Q: A tryptophan on one helix of the target, a nucleotide kinase, lies against the CDR3 loop of a nanobody.

The target is: MNDNVNHPNHYVKGEIECIDCIKSAIVGKVGIEAFCVGNAIKYLFRYEEKNGIEDVKKARWYIDRLIKELENG

The starting binder is: DVQLVESGGGLVQAGGSLRLSCAASGFTFSDYIMYWGRQAPGKGREWVSGITDEIPLIAYASSVKGRFTISRDNAKNTLYLQMNNLKPEDTALYYCVKELDYPSGPPESDDDNLYWGQGTQVTVSS

Predicted complex (target, then binder):
Amino acid sequence: MNDNVNHPNHYVKGEIECIDCIKSAIVGKVGIEAFCVGNAIKYLFRYEEKNGIEDVKKARWYIDRLIKELENG
Amino acid sequence: DVQLVESGGGLVQAGGSLRLSCAASGFTFSDYIMYWGRQAPGKGREWVSGITDEIPLIAYASSVKGRFTISRDNAKNTLYLQMNNLKPEDTALYYCVKELDYPSGPPESDDDNLYWGQGTQVTVSS
């Protein structure tokens, strides 16, 4: 649920909300894989309205963590 | 300014249970991904479990899956770890862990770009 419905909103900018994008991307994924994918998407979706490049760096961190997990699997 | 204060550790017999708590302050707790980590004697730090607040995503290390349960109470700014069926190999210093606001780069090791608390000792006797 959106607590802030004024114009710029980090999860309502197009035809779908960030939560719906995450839900779709993690279908069929569980555990740490879903965790990393979901959080990477969260940070890439919101960075312009929140922390800019720092959120992009956080997204990269979760992608790198996911790579480590897949390499170990 | 950021503070993570772990509690609930102690000495317990194998097969027993403990519940760890982490009181967080100095940041908006509900906005951050939180983790539990641990360090056994003579070993490096090990990631145990992670939890996000915005979607129901939880992950566990394979060594603890099915025995440990992570949870959070955002109204109390508190992170929890319920540990059941404890084994001697679970003996470790357990840390509450917060993701950093501003990662300086990609992870170079398993614990890069994370803020670690002081830890609470869990000792499981055989």

How are its mutants judged?

A: Structures and outcomes alike are computed predictions, not assay measurements. Each mutant changes binder residues in the template, the best design so far, and replaces it only by doing better.

Q: Glu99 hydrogen-bonds to target Tyr43 and Tyr62, while Asp110 has no steady partner. With Glu99→Ala/Asp110→Glu, does the binder become less sticky?

A: Yes, far less sticky in the prediction, with no reliable bound position. Alanine cannot make those hydrogen bonds, the likely cause, though the changes are not separated.

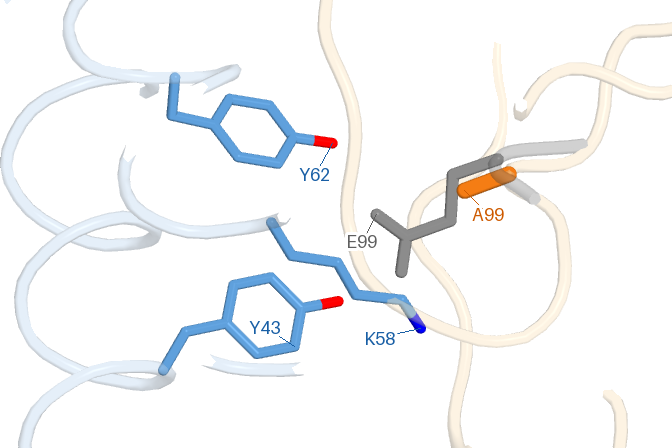
Glu99→Ala, with the old side chain gray, the new one orange, and target Tyr43, Lys58 and Tyr62 blue. The close-ups each come from a single predicted structure, whose polar contacts are dashed; only those that persist from model to model count as bonds in the text.

Q: Tyr32 grazes target Lys58, and Leu57 rests on target Ile26, Phe35 and Gly38. Does Tyr32→Asp/Leu57→Trp weaken or strengthen the association?

A: It is predicted to do neither, so the template stays. Trp57 also reaches target Ile19, Ile22, Ala34 and Asn39, but binder Ile55 and Ala59 lose some packing, perhaps cancelling the gain.

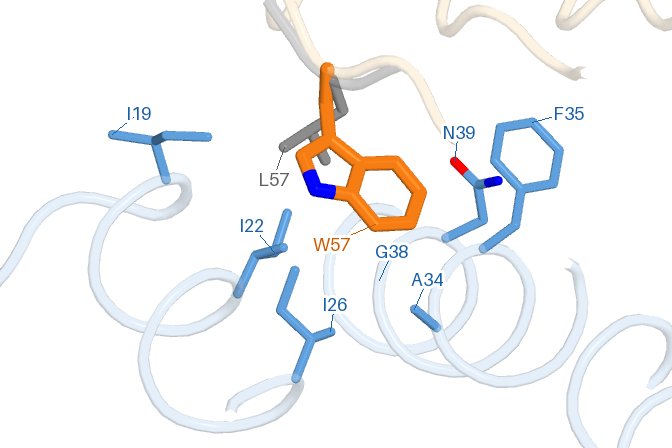
Leu57→Trp with target Ile19, Ile22, Ile26 and Phe35.

Q: The backbone of Leu100 hydrogen-bonds to target Lys58. After Leu100→Pro, does the binder bind more or less avidly?

A: More avidly, the prediction suggests, and this becomes the template. Pro100 trades that bond for packing against target Trp61, while binder Glu54 gains a salt bridge to target Lys50. Proline sits well against aromatic rings and may also stiffen the loop.

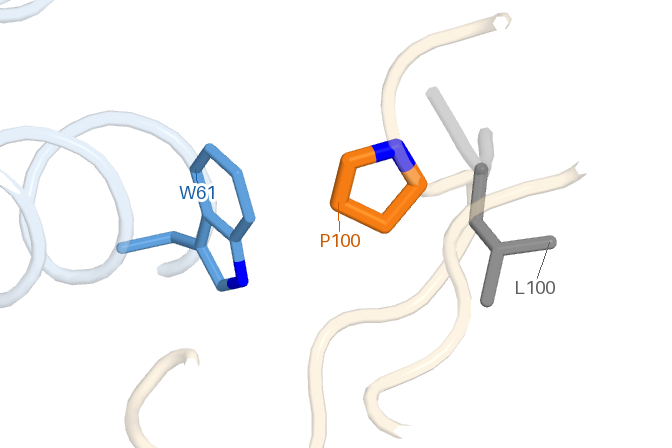
Leu100→Pro with target Trp61.

Q: Pro103 touches target Lys57, Lys58 and Trp61; Pro106, target Asp64; Pro107, target Trp61, Asp64 and Arg65; and Leu114, target Trp61. Consider Pro103→Tyr/Pro106→Lys/Pro107→Phe/Leu114→Glu. Does it raise, lower or preserve binding?

A: It raises predicted binding, and all four carry forward. Tyr103 lies against target Lys57, Arg60 and Trp61 and hydrogen-bonds to Asp64. Phe107 adds target Lys68, Glu114 keeps its partner, and Lys106 has no steady one. The aromatic rings probably cover this helix better, but no change is isolated.

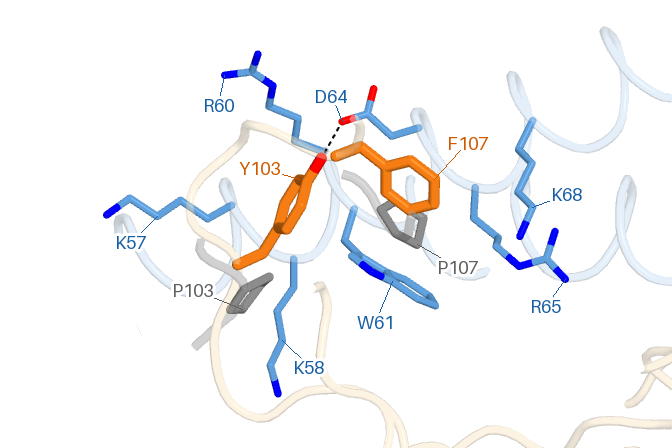
Pro103→Tyr/Pro107→Phe with target Arg60, Trp61, Asp64 and Lys68.

Q: Ile33, in CDR1, nestles among target Phe35, Asn39, Tyr43 and Tyr62. Does Ile33→Leu strengthen the binder's hold?

A: No, predicted binding gets weaker. Leu33 misses target Tyr43, and binder Thr52 loses its hydrogen bond to target Asn39. The side chains are equal in size, so the position of the branch seems to matter.

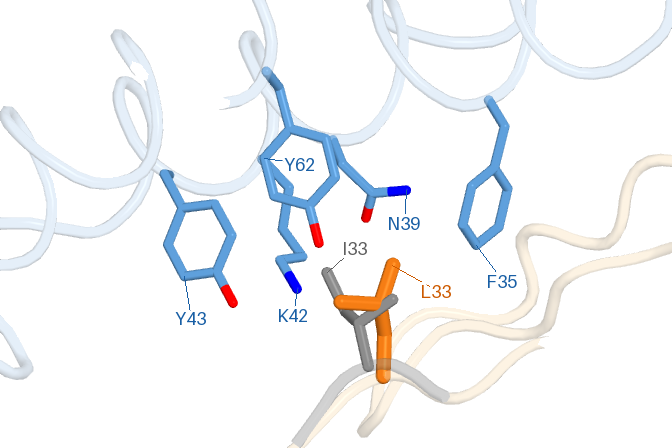
Ile33→Leu with target Phe35, Asn39, Tyr43 and Tyr62.

Q: Binder Glu54 bonds with target His10, Tyr11, Arg46 and Lys50, and Leu57 sits by target Ile22 and Phe35. Tyr102 touches the target's own Glu54, and Tyr103 bonds to target Asp64. Does Glu54→Ile/Leu57→Trp/Tyr102→Gln/Tyr103→Arg favor or disfavor binding?

A: It strongly disfavors modelled binding. Ile54 keeps only packing against target Tyr11, Gln102 hardly makes contact, and Arg103 finds no stable partner. Trp57 spreads as it did in the earlier neutral mutant, so the lost salt bridges and tyrosine contacts are likelier causes.

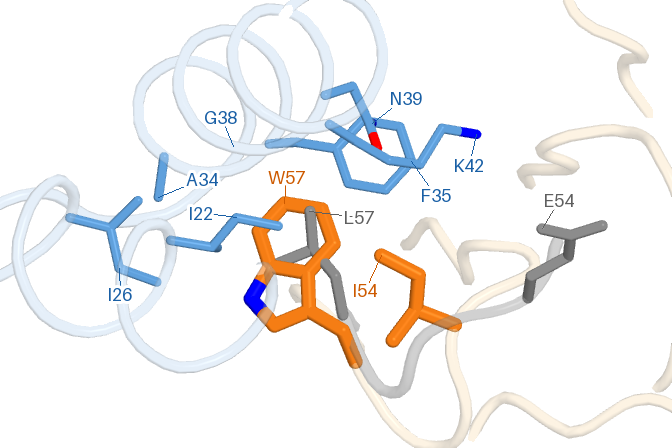
Leu57→Trp/Glu54→Ile with target Ile22, Phe35 and Lys42.

Q: Thr52 hydrogen-bonds to target Asn39, which Leu57 also touches. Asp53 pairs with target Lys42 and Arg46, and Asp101 brushes target Lys58. With Thr52→Val/Asp53→Glu/Leu57→Ile/Asp101→Tyr, is the binder less sticky?

A: Yes, it is predicted to be much less sticky, with no dependable placement. Valine lacks threonine's hydroxyl and glutamate carries its charge farther out, so CDR2's polar contacts may suffer, though the blame cannot be divided.

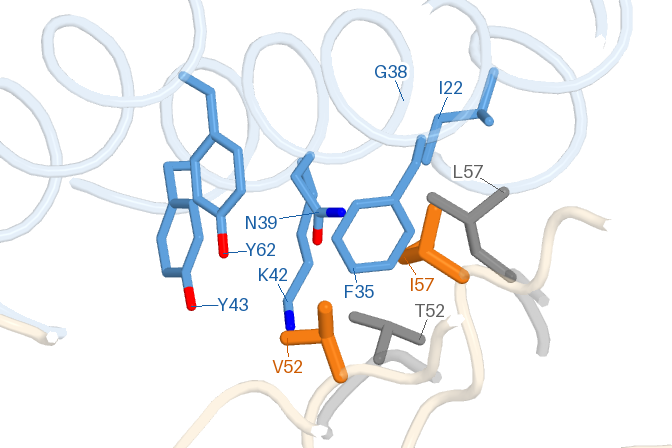
Leu57→Ile/Thr52→Val with target Ile22, Phe35 and Asn39.

Q: Ile33 and Thr52 both meet target Asn39, Pro56 touches target Ile19, and Phe107 lies over target Trp61. Does Ile33→Leu/Thr52→Arg/Pro56→Ser/Phe107→Val weaken or strengthen the association?

A: It greatly weakens the computed association, leaving no trustworthy complex. Leu33 is already unfavorable alone. Arg52 may add crowding and repulsion near target Lys42, and Val107 offers less surface for packing.

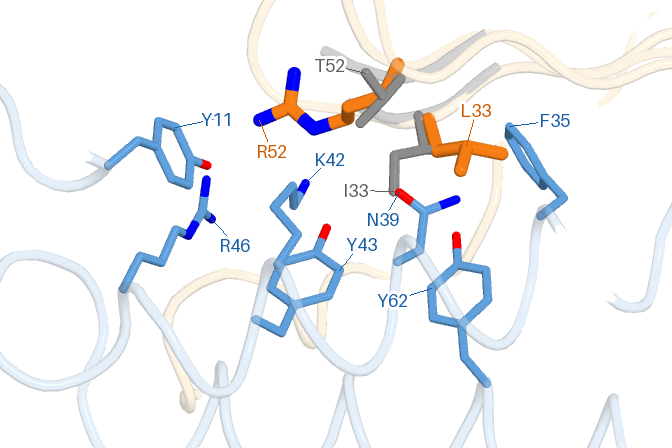
Ile33→Leu/Thr52→Arg with target Asn39, Lys42, Tyr43 and Arg46.

Q: Tyr32 and Asp101 skim target Lys58, Ile51 skims target Phe35, and Tyr103 bonds to target Asp64. After Tyr32→Lys/Ile51→Val/Asp101→Ile/Tyr103→Asp, is binding more or less avid?

A: Far less avid, by prediction. Asp103 merely brushes target Glu54, and binder Phe107 loses target Asp64, Arg65 and Lys68. The other changed positions have little contact to lose, so removing Tyr103 is the main suspect.

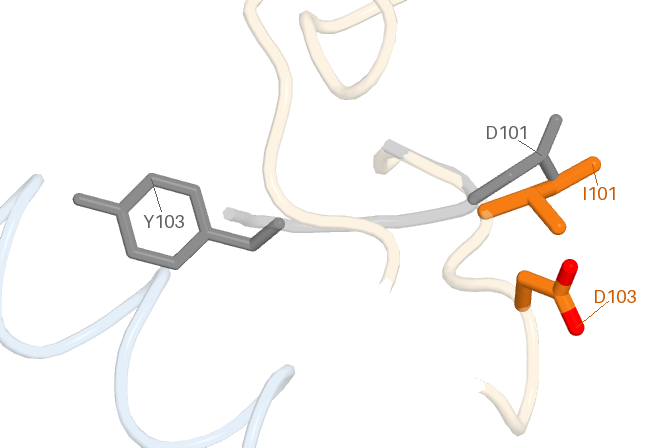
Tyr103→Asp/Asp101→Ile in close-up.

Q: Binder Tyr35 has no steady contact in this template, and Tyr102 leans on target Glu54. Does Tyr35→Trp/Tyr102→Gly raise, lower or preserve binding?

A: It raises computed binding, and both changes enter the template. Trp35 reaches target Trp61, while Gly102 makes no lasting contact. The larger ring probably helps enclose the target's tryptophan, though glycine could also relax the loop.

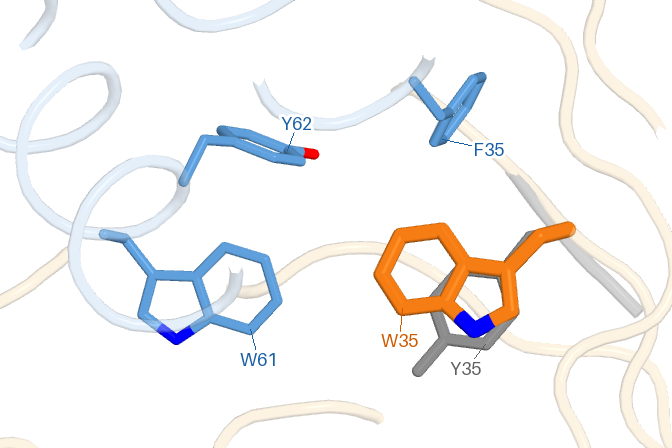
Tyr35→Trp with target Phe35, Trp61 and Tyr62.

Q: Thr52 bonds to target Asn39, and Ile58 has no regular partner. Does Thr52→Leu/Ile58→Thr strengthen the hold?

A: No, the predicted hold gets weaker. Leu52 lies against target Ile22, Phe35, Gly38 and Asn39, but the hydrogen bond goes, as does binder Asp53's salt bridge to target Arg46. Extra packing apparently fails to repay those losses.

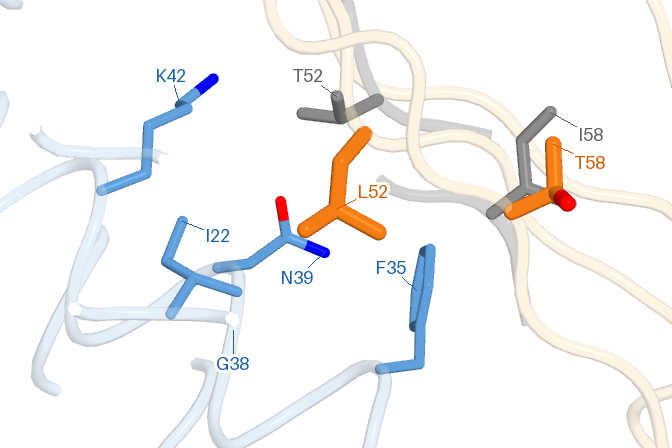
Thr52→Leu/Ile58→Thr with target Ile22, Phe35, Gly38 and Asn39.

Q: Glu99 bonds to target Tyr43, Tyr62 and Lys58, Thr52 to target Asn39, and Tyr103 to target Asp64, which Gly105 grazes. Does Thr52→Leu/Glu99→Asp/Tyr103→Arg/Gly105→Gln favor or disfavor binding?

A: It heavily disfavors predicted binding, and no convincing arrangement emerges. Aspartate keeps the charge but may fall short of the target's tyrosines. With Thr52 and Tyr103 also gone, that remains an inference.

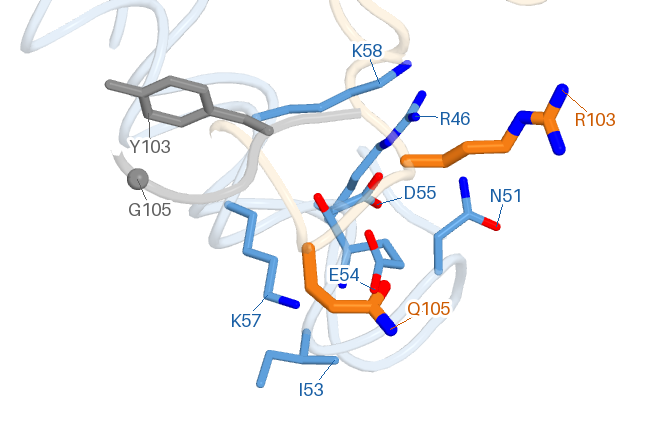
Tyr103→Arg/Gly105→Gln, overlaid on the template's pose, with target Glu54, Lys57 and Lys58.

Q: Trp35, Tyr103 and Phe107 surround target Trp61, and Thr52 holds target Asn39. With Trp35→Tyr/Thr52→Asp/Tyr103→Pro/Phe107→Tyr, does the binder become less sticky?

A: Yes, less sticky as modelled. Tyr35 hydrogen-bonds to target Arg65 and Asp52 pairs with target Lys42, but Pro103 and Tyr107 reach only target Lys57, the latter faintly. Losing the aromatic cover on target Trp61 plausibly outweighs the new bonds.

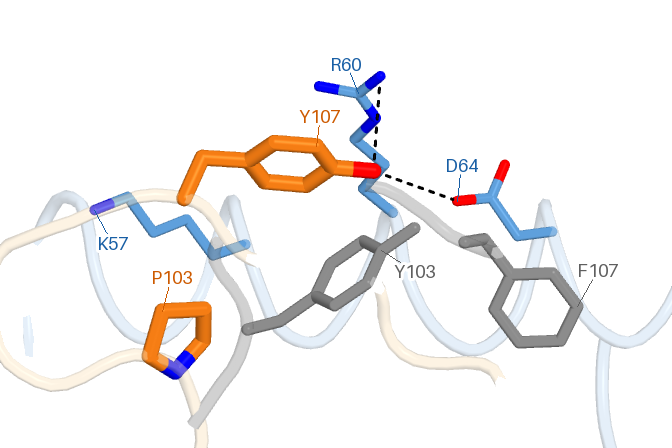
Phe107→Tyr/Tyr103→Pro with target Lys57, Arg60 and Asp64.

Q: Does Thr52→Leu alone, replacing the partner of target Asn39, weaken or strengthen the association?

A: It weakens the predicted association. Leu52 touches target Phe35, Gly38 and Asn39, but the hydrogen bond and binder Asp53's bridge to target Arg46 again disappear. Leucine is thus unfavorable without Thr58, suggesting that this spot suits a small polar side chain.

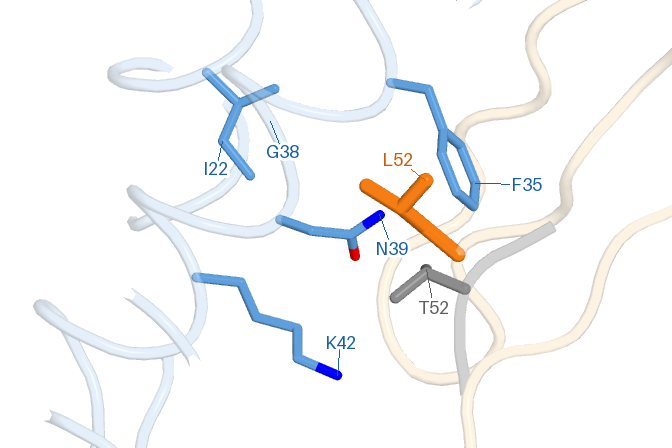
Thr52→Leu with target Phe35, Gly38 and Asn39.

Q: Pro56 rests on target Ile19, while Thr52, Glu99 and Tyr103 hydrogen-bond to the target's helices. After Thr52→Asn/Pro56→Tyr/Glu99→Ser/Tyr103→Val, does the binder bind more or less avidly?

A: Less avidly, it seems from the prediction. Tyr56 reaches target Ile19, Ile22 and Lys42, but Asn52, Ser99 and Val103 make only glancing contacts. Polarity alone seems insufficient without the shape and reach to form the bonds.

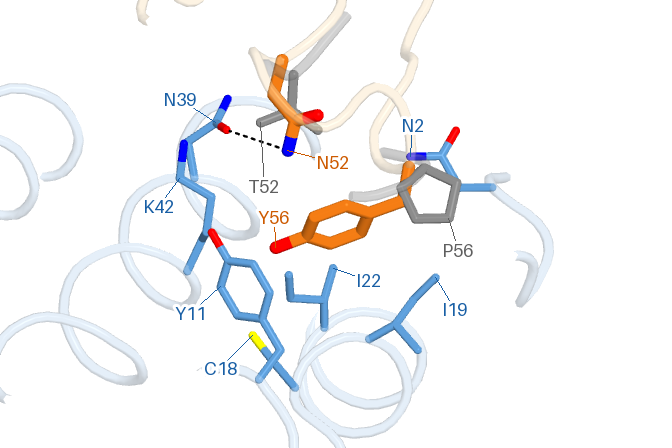
Pro56→Tyr/Thr52→Asn with target Ile19, Ile22, Asn39 and Lys42.

Q: Ser104 has no steady partner, and Thr52 has target Asn39. Consider Thr52→Leu/Ser104→Asp. Does it raise, lower or preserve binding?

A: It lowers expected binding. Asp104 only grazes target Arg60, and Leu52 brings the same packing and polar losses as it does alone, which probably explains the result.

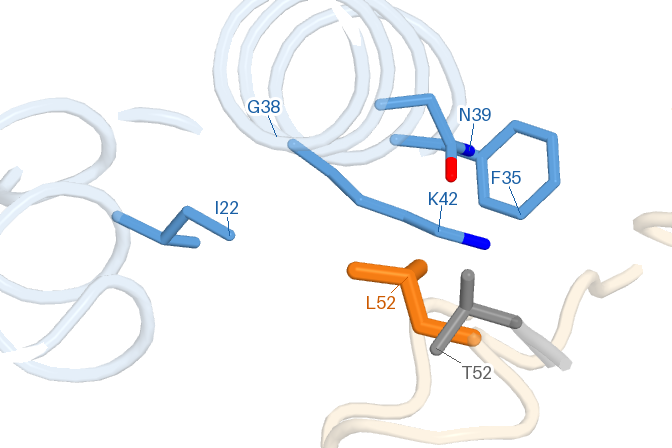
Thr52→Leu with target Phe35, Asn39 and Lys42.

Q: Which design is best overall?

A: The one carrying Tyr35→Trp/Leu100→Pro/Tyr102→Gly/Pro103→Tyr/Pro106→Lys/Pro107→Phe/Leu114→Glu. It is predicted to bind far better than the start, with a confidently modelled interface.

Its sequence is: DVQLVESGGGLVQAGGSLRLSCAASGFTFSDYIMWWGRQAPGKGREWVSGITDEIPLIAYASSVKGRFTISRDNAKNTLYLQMNNLKPEDTALYYCVKEPDGYSGKFESDDDNEYWGQGTQVTVSS

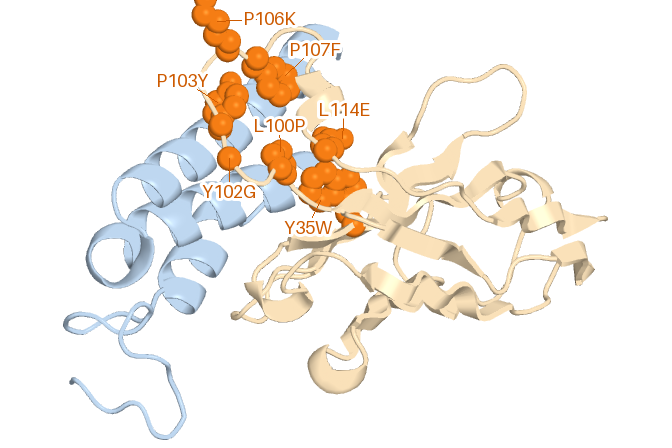
The whole final complex, with the target pale blue, the binder pale orange, and side chains that differ from the start as orange spheres.

Q: What does this target want from a binder?

A: The predictions favor rings around target Trp61: binder Trp35, Pro100, Tyr103 and Phe107, although only the proline's benefit is isolated. Around target Phe35 they favor hydrophobic packing from binder Ile33, Trp47 and Ala59, with Leu57 nearby, where extra bulk shows no clear gain.

They also favor well-fitted polar partners: binder Thr52 for target Asn39, binder Asp53 and Glu54 for the basic patch of target Lys42, Arg46 and Lys50, and binder Glu99 for target Tyr43, Tyr62 and Lys58. They argue against leucine at binder positions 33 and 52 and, from combined changes only, against shortening Glu99 or replacing Tyr103 or Phe107.